Client: My target is a bacterial thioesterase superfamily protein: MNDFSTKLELRIDWSEIDLFEHVNNVAISKYIQSARVNYLETIGLMQLQSETKKGPILVSTTCQFRKPLFYPGQVSIYSKVEFIKNTSFGIKHIIYNEQNEISAEAQDIIVFFDFNNNAKLIIPNEIREKIETVER

My starting design is a 92-residue minibinder: SNHLYLVQLNPAIMEEKDGKIVITAQVQPGDNPKNALPVNITVDAGSSEDEIANAFKEAARKAMAGYPEYAEALEAALDVADKWIKEWLRER

Here is the predicted structure of the unmutated complex.
Amino acid sequence: MNDFSTKLELRIDWSEIDLFEHVNNVAISKYIQSARVNYLETIGLMQLQSETKKGPILVSTTCQFRKPLFYPGQVSIYSKVEFIKNTSFGIKHIIYNEQNEISAEAQDIIVFFDFNNNAKLIIPNEIREKIETVER
Amino acid sequence: SNHLYLVQLNPAIMEEKDGKIVITAQVQPGDNPKNALPVNITVDAGSSEDEIANAFKEAARKAMAGYPEYAEALEAALDVADKWIKEWLRER
């Protein structure tokens, strides 16, 4: 997959298989969560949150399942920011199976939030620039 | 208090069968999977893209009627689902 900014590889765990021998939907959501955190770490938002109590908050996530995943195997998850607004940005994720076929797609909406004052904040220029650099 | 709420929307299956579009999904307020609510629609395959997407969005709104504090987050998720449903319909 060209032009995606981050890649995460995960091994499928046997415990993630349902009675129909497919990776269950809960596990796919956890893969997306791992990719989300990986992106947020890459742009420094997780550290900023721990240092300042201002950071990302997930307000929505949507997932579309295309092809089942099977054990044993590995998944590759690619992520990029699709848009940046004043207080929010969107991350797209694509999960590939070992045959490089799309297994699932997801879209997150992340808001920059002040956890002390319970208020949305304008995304700092420092973070906006890091996203733009990663997305170059 | 909390000004932002999480909505997770996971369409499990979209298919065309016997002249119908069937969408089977779940909408989940917050991060607890036990709170997931089914959203299932069946509509005529000849319906317009808007009719099919709106049927899904109305079903999701109805499922989430007990969670009015999630309304803003739900609409954000439904805007994404609207685009995904229409893209799927154009590619079928």
């Amino acid at each position: 997959m060209n032009d995606f900014s981050t890649k995460l590889e995960l091994r499928i765990d046997w415990s993630e298989i349902d009675l129909f021998e497919h990776v269950n939907n809960v596990a796919i959501s956890k893969y997306i969560q791992s990719a989300r955190v990986n992106y947020l770490e890459t742009i420094g938002l997780m550290q900023l949150q721990s240092e300042t109590k201002k950071g990302p908050i997930l307000v929505s996530t949507t997932c579309q399942f295309r092809k089942p995943l099977f054990y044993p195997g590995q998944v590759s998850i690619y992520s990029k920011v699709e848009f940046i607004k004043n207080t929010s940005f969107g991350i797209k994720h694509i999960i590939y199976n070992e045959q490089n076929e799309i297994s699932a797609e997801a879209q997150d909406i992340i808001v920059f939030f002040d956890f002390n004052n319970n208020a949305k904040l304008i995304i700092p220029n420092e973070i906006r620039e890091k996203i733009e650099t990663v997305e170059r | 208090s909390n000004h932002l709420y999480l909505v997770q929307l996971n369409p499990a299956i979209m298919e065309e069968k016997d002249g119908k579009i069937v969408i089977t999904a779940q909408v989940q307020p917050g991060d607890n999977p036990k709170n997931a609510l089914p959203v299932n629609i069946t509509v005529d395959a000849g319906s317009s893209e808007d009719e099919i997407a709106n049927a899904f969005k109305e079903a999701a709104r109805k499922a989430m009627a007990g969670y009015p504090e999630y309304a803003e987050a739900l609409e954000a998720a439904l805007d994404v689902a609207d685009k995904w449903i229409k893209e799927w319909l154009r590619e079928r």

Where do they meet?

Consultant: Along an exposed target strand. Binder Val7 and Leu9 pair with the backbone of target Val59, Thr61 and Cys63. Binder Leu4 sits among target Ile57, Val111, Phe113 and Lys120. From the binder's second helix, Val80 and Trp84 cover target Thr62, Gln64 and Gln107, while Glu72 forms a salt bridge with target Lys120. All structures and binding changes here are computed predictions, not laboratory measurements.

Client: Each step mutates the best binder so far, the parent sequence. What does Leu6→Pro/Asn10→Phe do?

Consultant: Predicted binding is reduced, with no reliable placement on the target. In the parent's strand, Leu6 lies against target Leu58 and Ser60, and Asn10 against target Phe65. Proline restricts the backbone and may distort the strand, though neither mutation is tested alone.

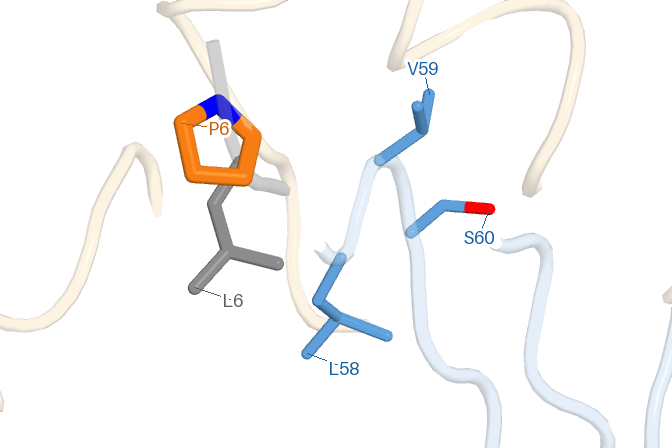
Leu6→Pro beside target Leu58, Val59 and Ser60, with the old side chain gray, the new one orange and target residues blue. These views use one predicted model apiece and draw its polar contacts as dashes; the text goes by what most predictions agree on, which may be fewer bonds.

Client: And Tyr5→Phe/Leu9→Ser?

Consultant: This is expected to be a much weaker binder, and its position is uncertain. Binder Tyr5 only grazes target Val59, whereas Leu9 sits mid-strand against target Thr62. Small, polar serine probably leaves that surface poorly covered.

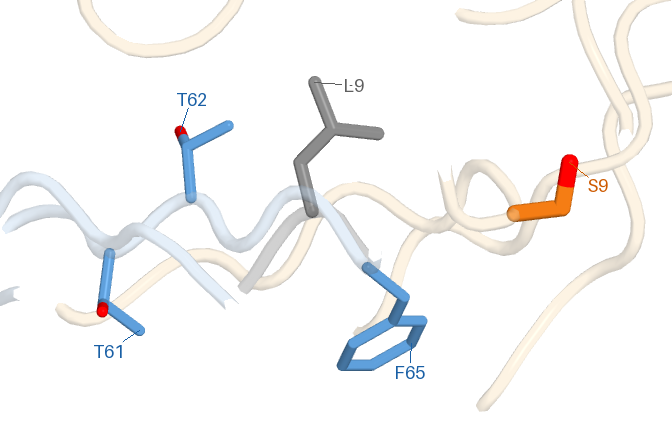
Leu9→Ser, overlaid on the parent's pose, near target Thr61, Thr62 and Phe65.

Client: What about Leu4→Phe/Ala77→Val?

Consultant: Predicted affinity is much lower, and no convincing complex emerges. Binder Leu4 occupies the hydrophobic patch around target Phe113, and helix residue Ala77 skims target Ser60 and Thr62. Both replacements are larger, so either could cause crowding.

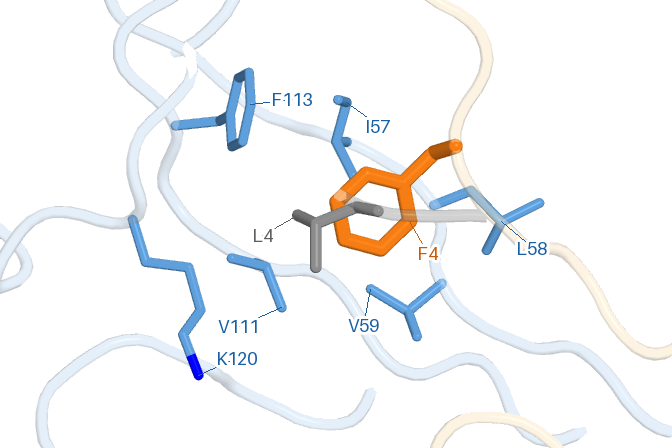
Leu4→Phe among target Ile57, Val111, Phe113 and Lys120.

Client: How does Tyr5→Arg/Pro11→Ser fare?

Consultant: Predicted binding is essentially unchanged, so the parent stays. Arg5, like tyrosine, hardly reaches target Val59. Ser11 replaces proline's glancing contacts with backbone hydrogen bonds to target Cys63 and Phe65, but the longer pairing brings no evident gain here.

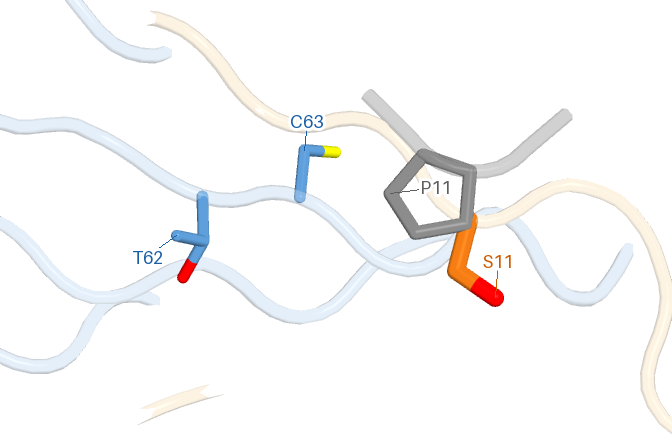
Pro11→Ser beside target Thr62 and Cys63.

Client: What happens with Leu9→Gln/Ala12→Met?

Consultant: The pair is predicted to weaken binding greatly, leaving no dependable pose. Binder Ala12 only brushes target Phe65 from a loop. I suspect the cost lies in again making position 9 polar where leucine covers target Thr62.

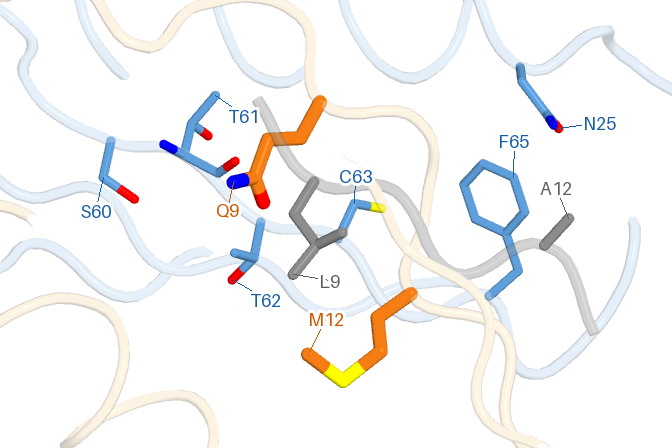
Leu9→Gln/Ala12→Met near target Thr61, Thr62, Cys63 and Phe65.

Client: And Leu6→His/Ala77→Phe?

Consultant: Predicted binding is sharply reduced, and the new contacts cannot be trusted. Histidine is a more polar partner for target Leu58 than leucine, while phenylalanine may not fit where alanine faces target Ser60 and Thr62.

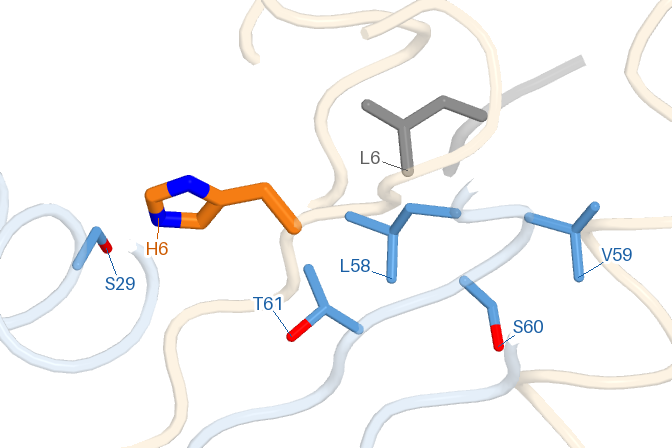
Leu6→His, overlaid on the parent's pose, near target Leu58, Val59 and Ser60.

Client: What about Leu4→Asn/Val7→Ala?

Consultant: Predicted affinity is lower, without a well-defined complex. Asparagine is a poor chemical match for target Ile57, Val111 and Phe113, which Leu4 contacts. Alanine favors strands less than valine and might loosen the pairing with target Val59 and Thr61.

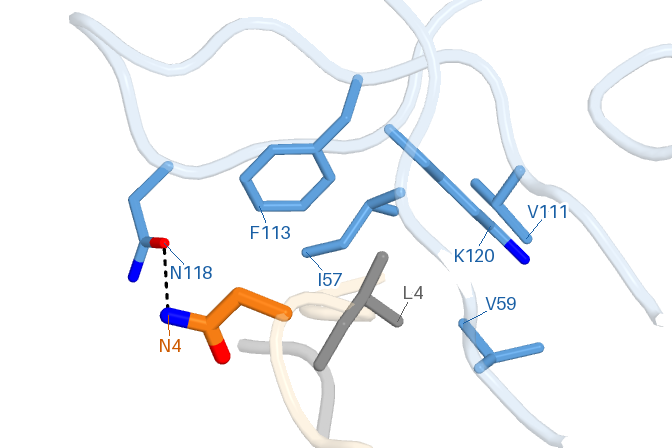
Leu4→Asn among target Ile57, Val111 and Phe113.

Client: What does Pro11→Ile/Ile13→Pro do?

Consultant: It is expected to give a much stronger binder, and becomes the parent sequence. Where Pro11 makes only faint contact, Ile11 pairs with the backbone of target Cys63 and Phe65, and both hydrogen-bonds to and rests against target Gln64. In the following loop, Pro13 meets target Phe65 and Arg66, whereas Ile13 has no lasting partner. Binder Ala12 also gains a backbone hydrogen bond to target Gln64, and Trp84 reaches target Glu105. Since Ser11 extends the pairing without a gain, the added packing or loop shape probably matters, though the two mutations cannot be separated.

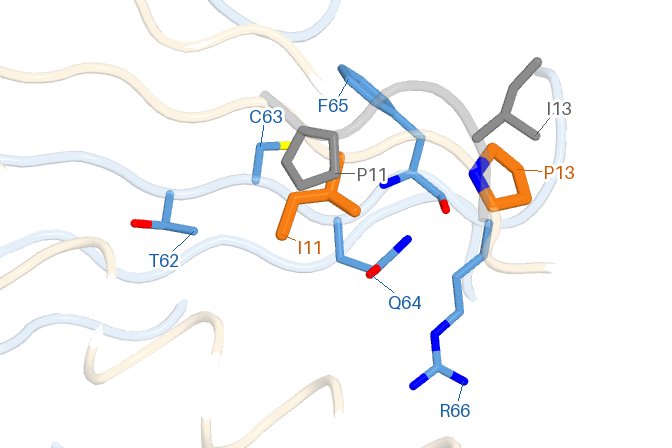
Pro11→Ile/Ile13→Pro along target Cys63, Gln64, Phe65 and Arg66.

Client: From there, what about Val7→Ile/Ile11→Val?

Consultant: Predicted binding is reduced. Both binder positions keep their backbone bonds, and Val11 still touches target Gln64, so the contacts do not explain the loss.

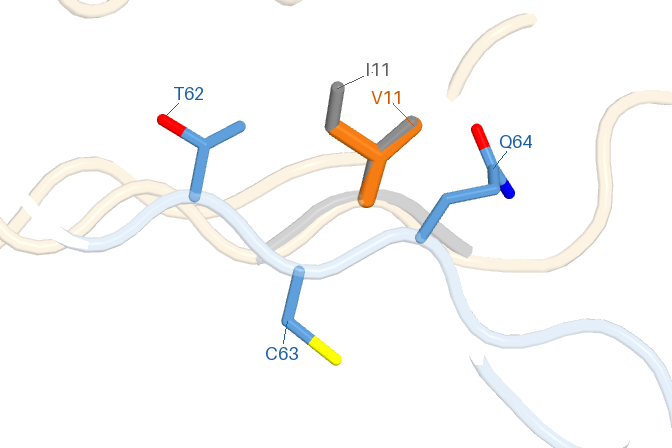
Ile11→Val beside target Thr62, Cys63 and Gln64.

Client: And Met14→Val/Lys83→Asn?

Consultant: Predicted affinity is far lower. Binder loop position 14 only grazes target Gln64 either way. On the helix, Asn83 loses lysine's salt bridge to target Glu82, and binder Glu87 now lies near target Glu105. Lost attraction and added repulsion could both contribute.

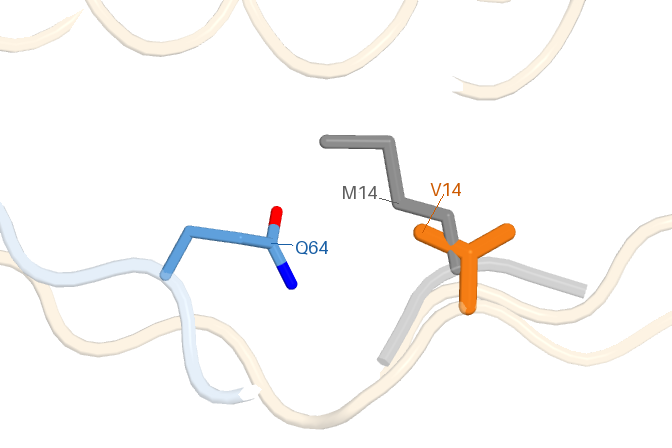
Met14→Val near target Gln64.

Client: How does Leu4→Ile/Glu87→Arg fare?

Consultant: Predicted binding is improved, and both mutations join the parent sequence. Leu4 by now rests on target Ile57 and Phe113; Ile4 keeps those and adds target Val59 and Lys120. Arg87 forms a salt bridge with target Glu105 where Glu87 has no stable contact, although it also approaches the target's positive Arg66 and Lys92. Either the hydrophobic fit or the charge pairing may be responsible.

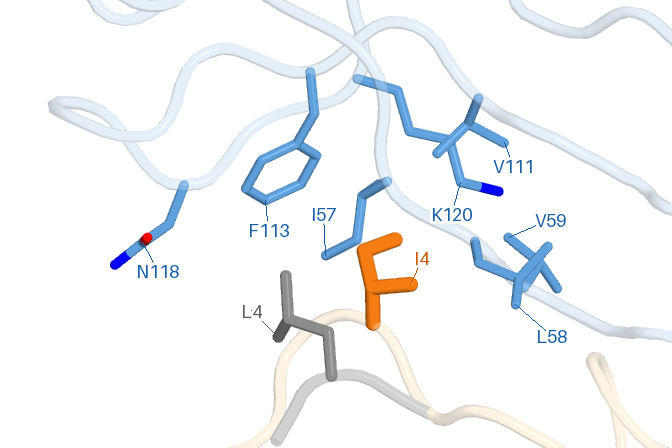
Leu4→Ile among target Ile57, Val59, Phe113 and Lys120.

Client: What happens with Asn10→His/Arg87→Lys?

Consultant: Predicted affinity is about the same, and the parent is kept. His10 lies against target Phe65 as asparagine does. Lys87 stays near target Lys92 but loses both the bridge to target Glu105 and the proximity to target Arg66, suggesting the bridge is dispensable.

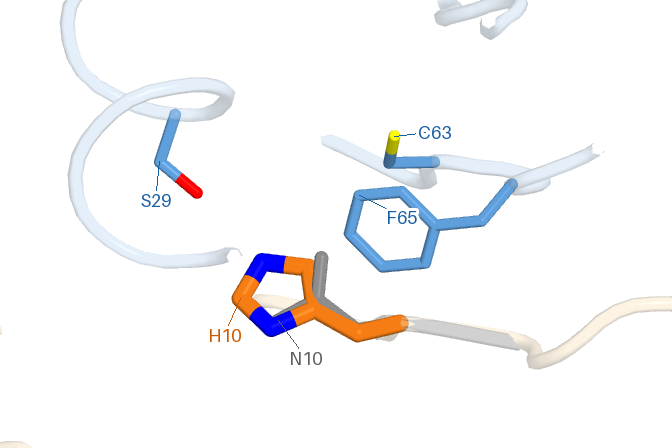
Asn10→His near target Ser29, Cys63 and Phe65.

Client: And Ile4→Leu/Ile11→Lys?

Consultant: This is expected to be a far weaker binder. Leu4 remains on the hydrophobic patch, trading target Lys120 for Val111. Lys11 keeps the strand pairing, but its hydrogen bond to target Gln64 is no longer a backbone one. A charged side chain may suit that spot poorly, though the reversal at position 4 could share the blame.

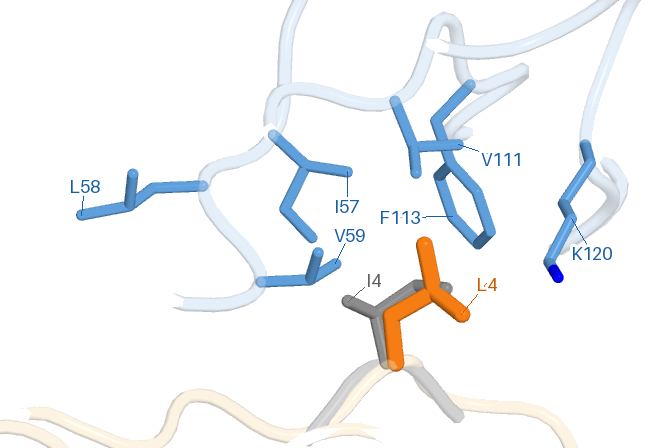
Ile4→Leu among target Ile57, Val59, Val111, Phe113 and Lys120.

Client: What about Gln8→Val/Ile11→Leu?

Consultant: Predicted binding is effectively unchanged, so neither is adopted. Val8 takes over glutamine's contact with target Thr61, and Leu11 reproduces isoleucine's bonds and packing around target Gln64. An equally large hydrophobic residue seems acceptable there.

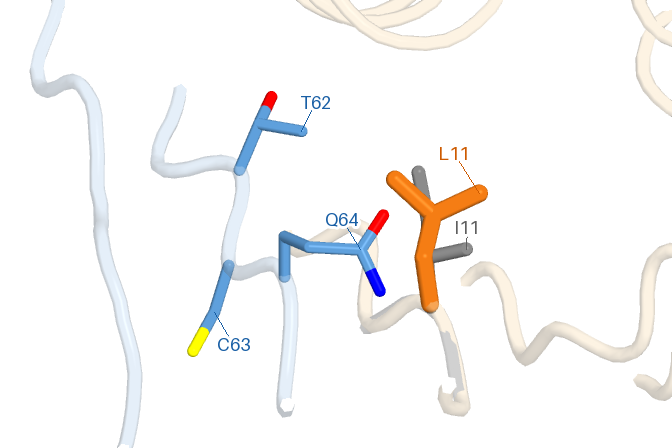
Ile11→Leu beside target Thr62, Cys63 and Gln64.

Client: What does Tyr5→His/Leu9→Tyr do?

Consultant: It is predicted to weaken binding substantially. His5 remains marginal to target Val59, and Tyr9 retains the backbone pairing and the contact with target Thr62. The contacts reveal no cause, although the larger ring may fit less comfortably than leucine.

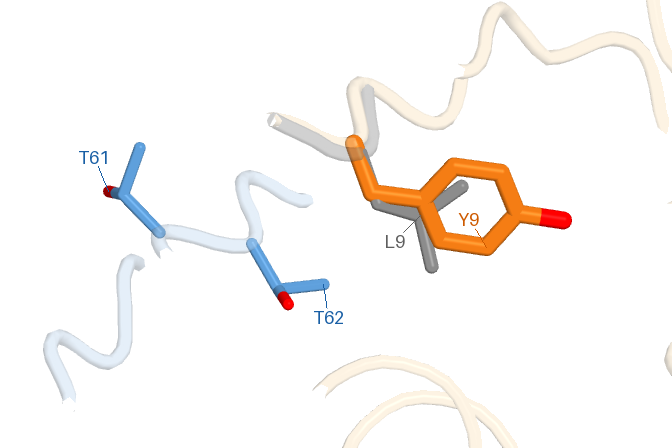
Leu9→Tyr beside target Thr61 and Thr62.

Client: And Leu6→Phe/Val7→Met?

Consultant: Predicted affinity holds roughly level, and the parent stands. Phe6 covers target Leu58, Val59 and Ser60 like leucine, adding Thr61, while Met7 preserves the backbone bonds. Binder Gln8 gains a hydrogen bond to target Ser29, and binder Ala76 meets target Ile109, without a net benefit.

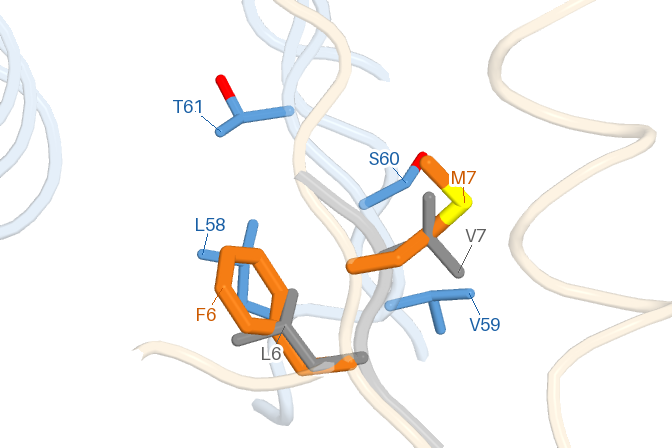
Leu6→Phe/Val7→Met along target Leu58, Val59, Ser60 and Thr61.

Client: How does Leu9→Val/Arg87→Phe fare?

Consultant: It is expected to be a weaker binder. Val9 keeps leucine's contacts, but Phe87 has no consistent partner in place of target Glu105. Binder Ile11 and Ala12 lose their backbone bonds to target Gln64, and Trp84 exchanges target Thr62 for Arg66. The smaller valine may let the packing shift, but its effect is not isolated.

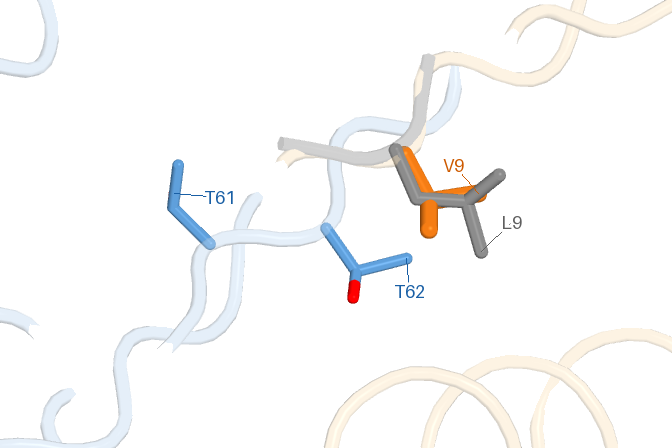
Leu9→Val beside target Thr61 and Thr62.

Client: What about Ile11→Lys/Arg87→His?

Consultant: Predicted binding is greatly reduced. Lys11 stays paired but again alters the bonding to target Gln64, which also loses its bond from binder Ala12. His87 forms no salt bridge, and binder Trp84 leaves target Gln107. With two large losses sharing Lys11, it is the likelier cause.

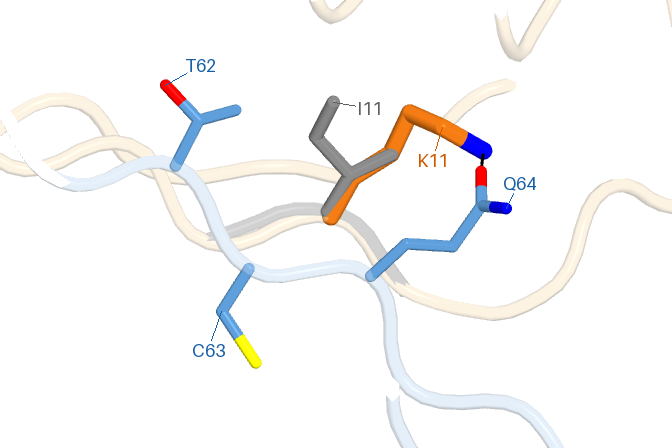
Ile11→Lys beside target Thr62, Cys63 and Gln64.

Client: And Ala77→Ser/Arg87→Leu?

Consultant: Predicted binding is about unchanged, so the parent remains. Ser77 turns alanine's light touch into hydrogen bonds with target Ser60 and Thr62, and binder Trp84 gains target Arg66. Leu87 gives up the bridge to target Glu105; binder Glu72's bridge to target Lys120 also goes, as do the bonds from Ile11 and Ala12 to target Gln64. Gains and losses may cancel.

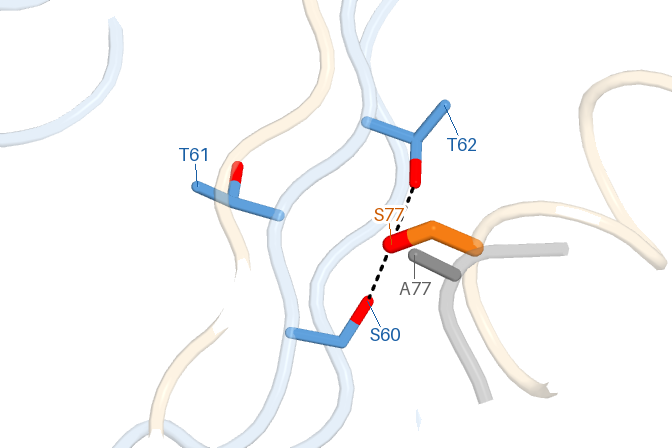
Ala77→Ser near target Ser60, Thr61 and Thr62.

Client: Which design comes out best overall?

Consultant: The one carrying Leu4→Ile/Pro11→Ile/Ile13→Pro/Glu87→Arg. Its interface is confidently modelled, and its predicted affinity is much higher than the starting design's. Its sequence is: SNHIYLVQLNIAPMEEKDGKIVITAQVQPGDNPKNALPVNITVDAGSSEDEIANAFKEAARKAMAGYPEYAEALEAALDVADKWIKRWLRER

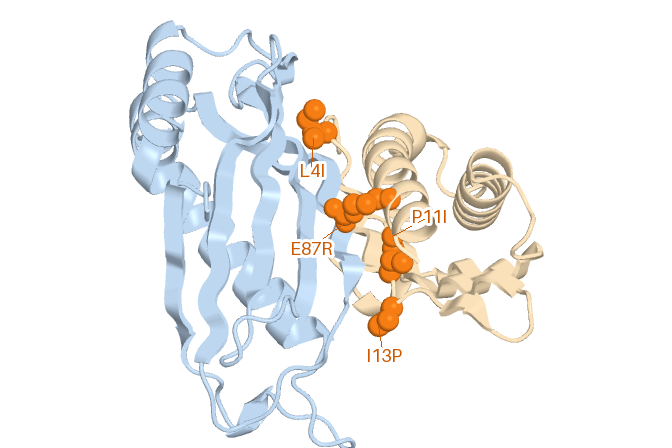
The final complex, with the target pale blue, the binder pale orange and side chains that differ from the start as orange spheres.

Client: So what does this target want from a binder?

Consultant: The predictions favor a strand whose positions 7, 9 and 11 pair with the target backbone from Val59 to Phe65, supported by well-sized hydrophobic side chains. That means Ile4 on the patch around target Ile57 and Phe113, leucine or phenylalanine at 6, Leu9 over target Thr62, and isoleucine or leucine at 11 against target Gln64, followed by Pro13 beside target Phe65 and Arg66.

On the binder's helix, they favor a small residue at 77, Val80 and Trp84 against the target sheet, and probably Lys83. Arg87 can pair with target Glu105 but appears replaceable. They argue against proline at 6, polar or differently sized residues at 9, lysine at 11 and bulk at 77, although each warning is inferred from paired mutations.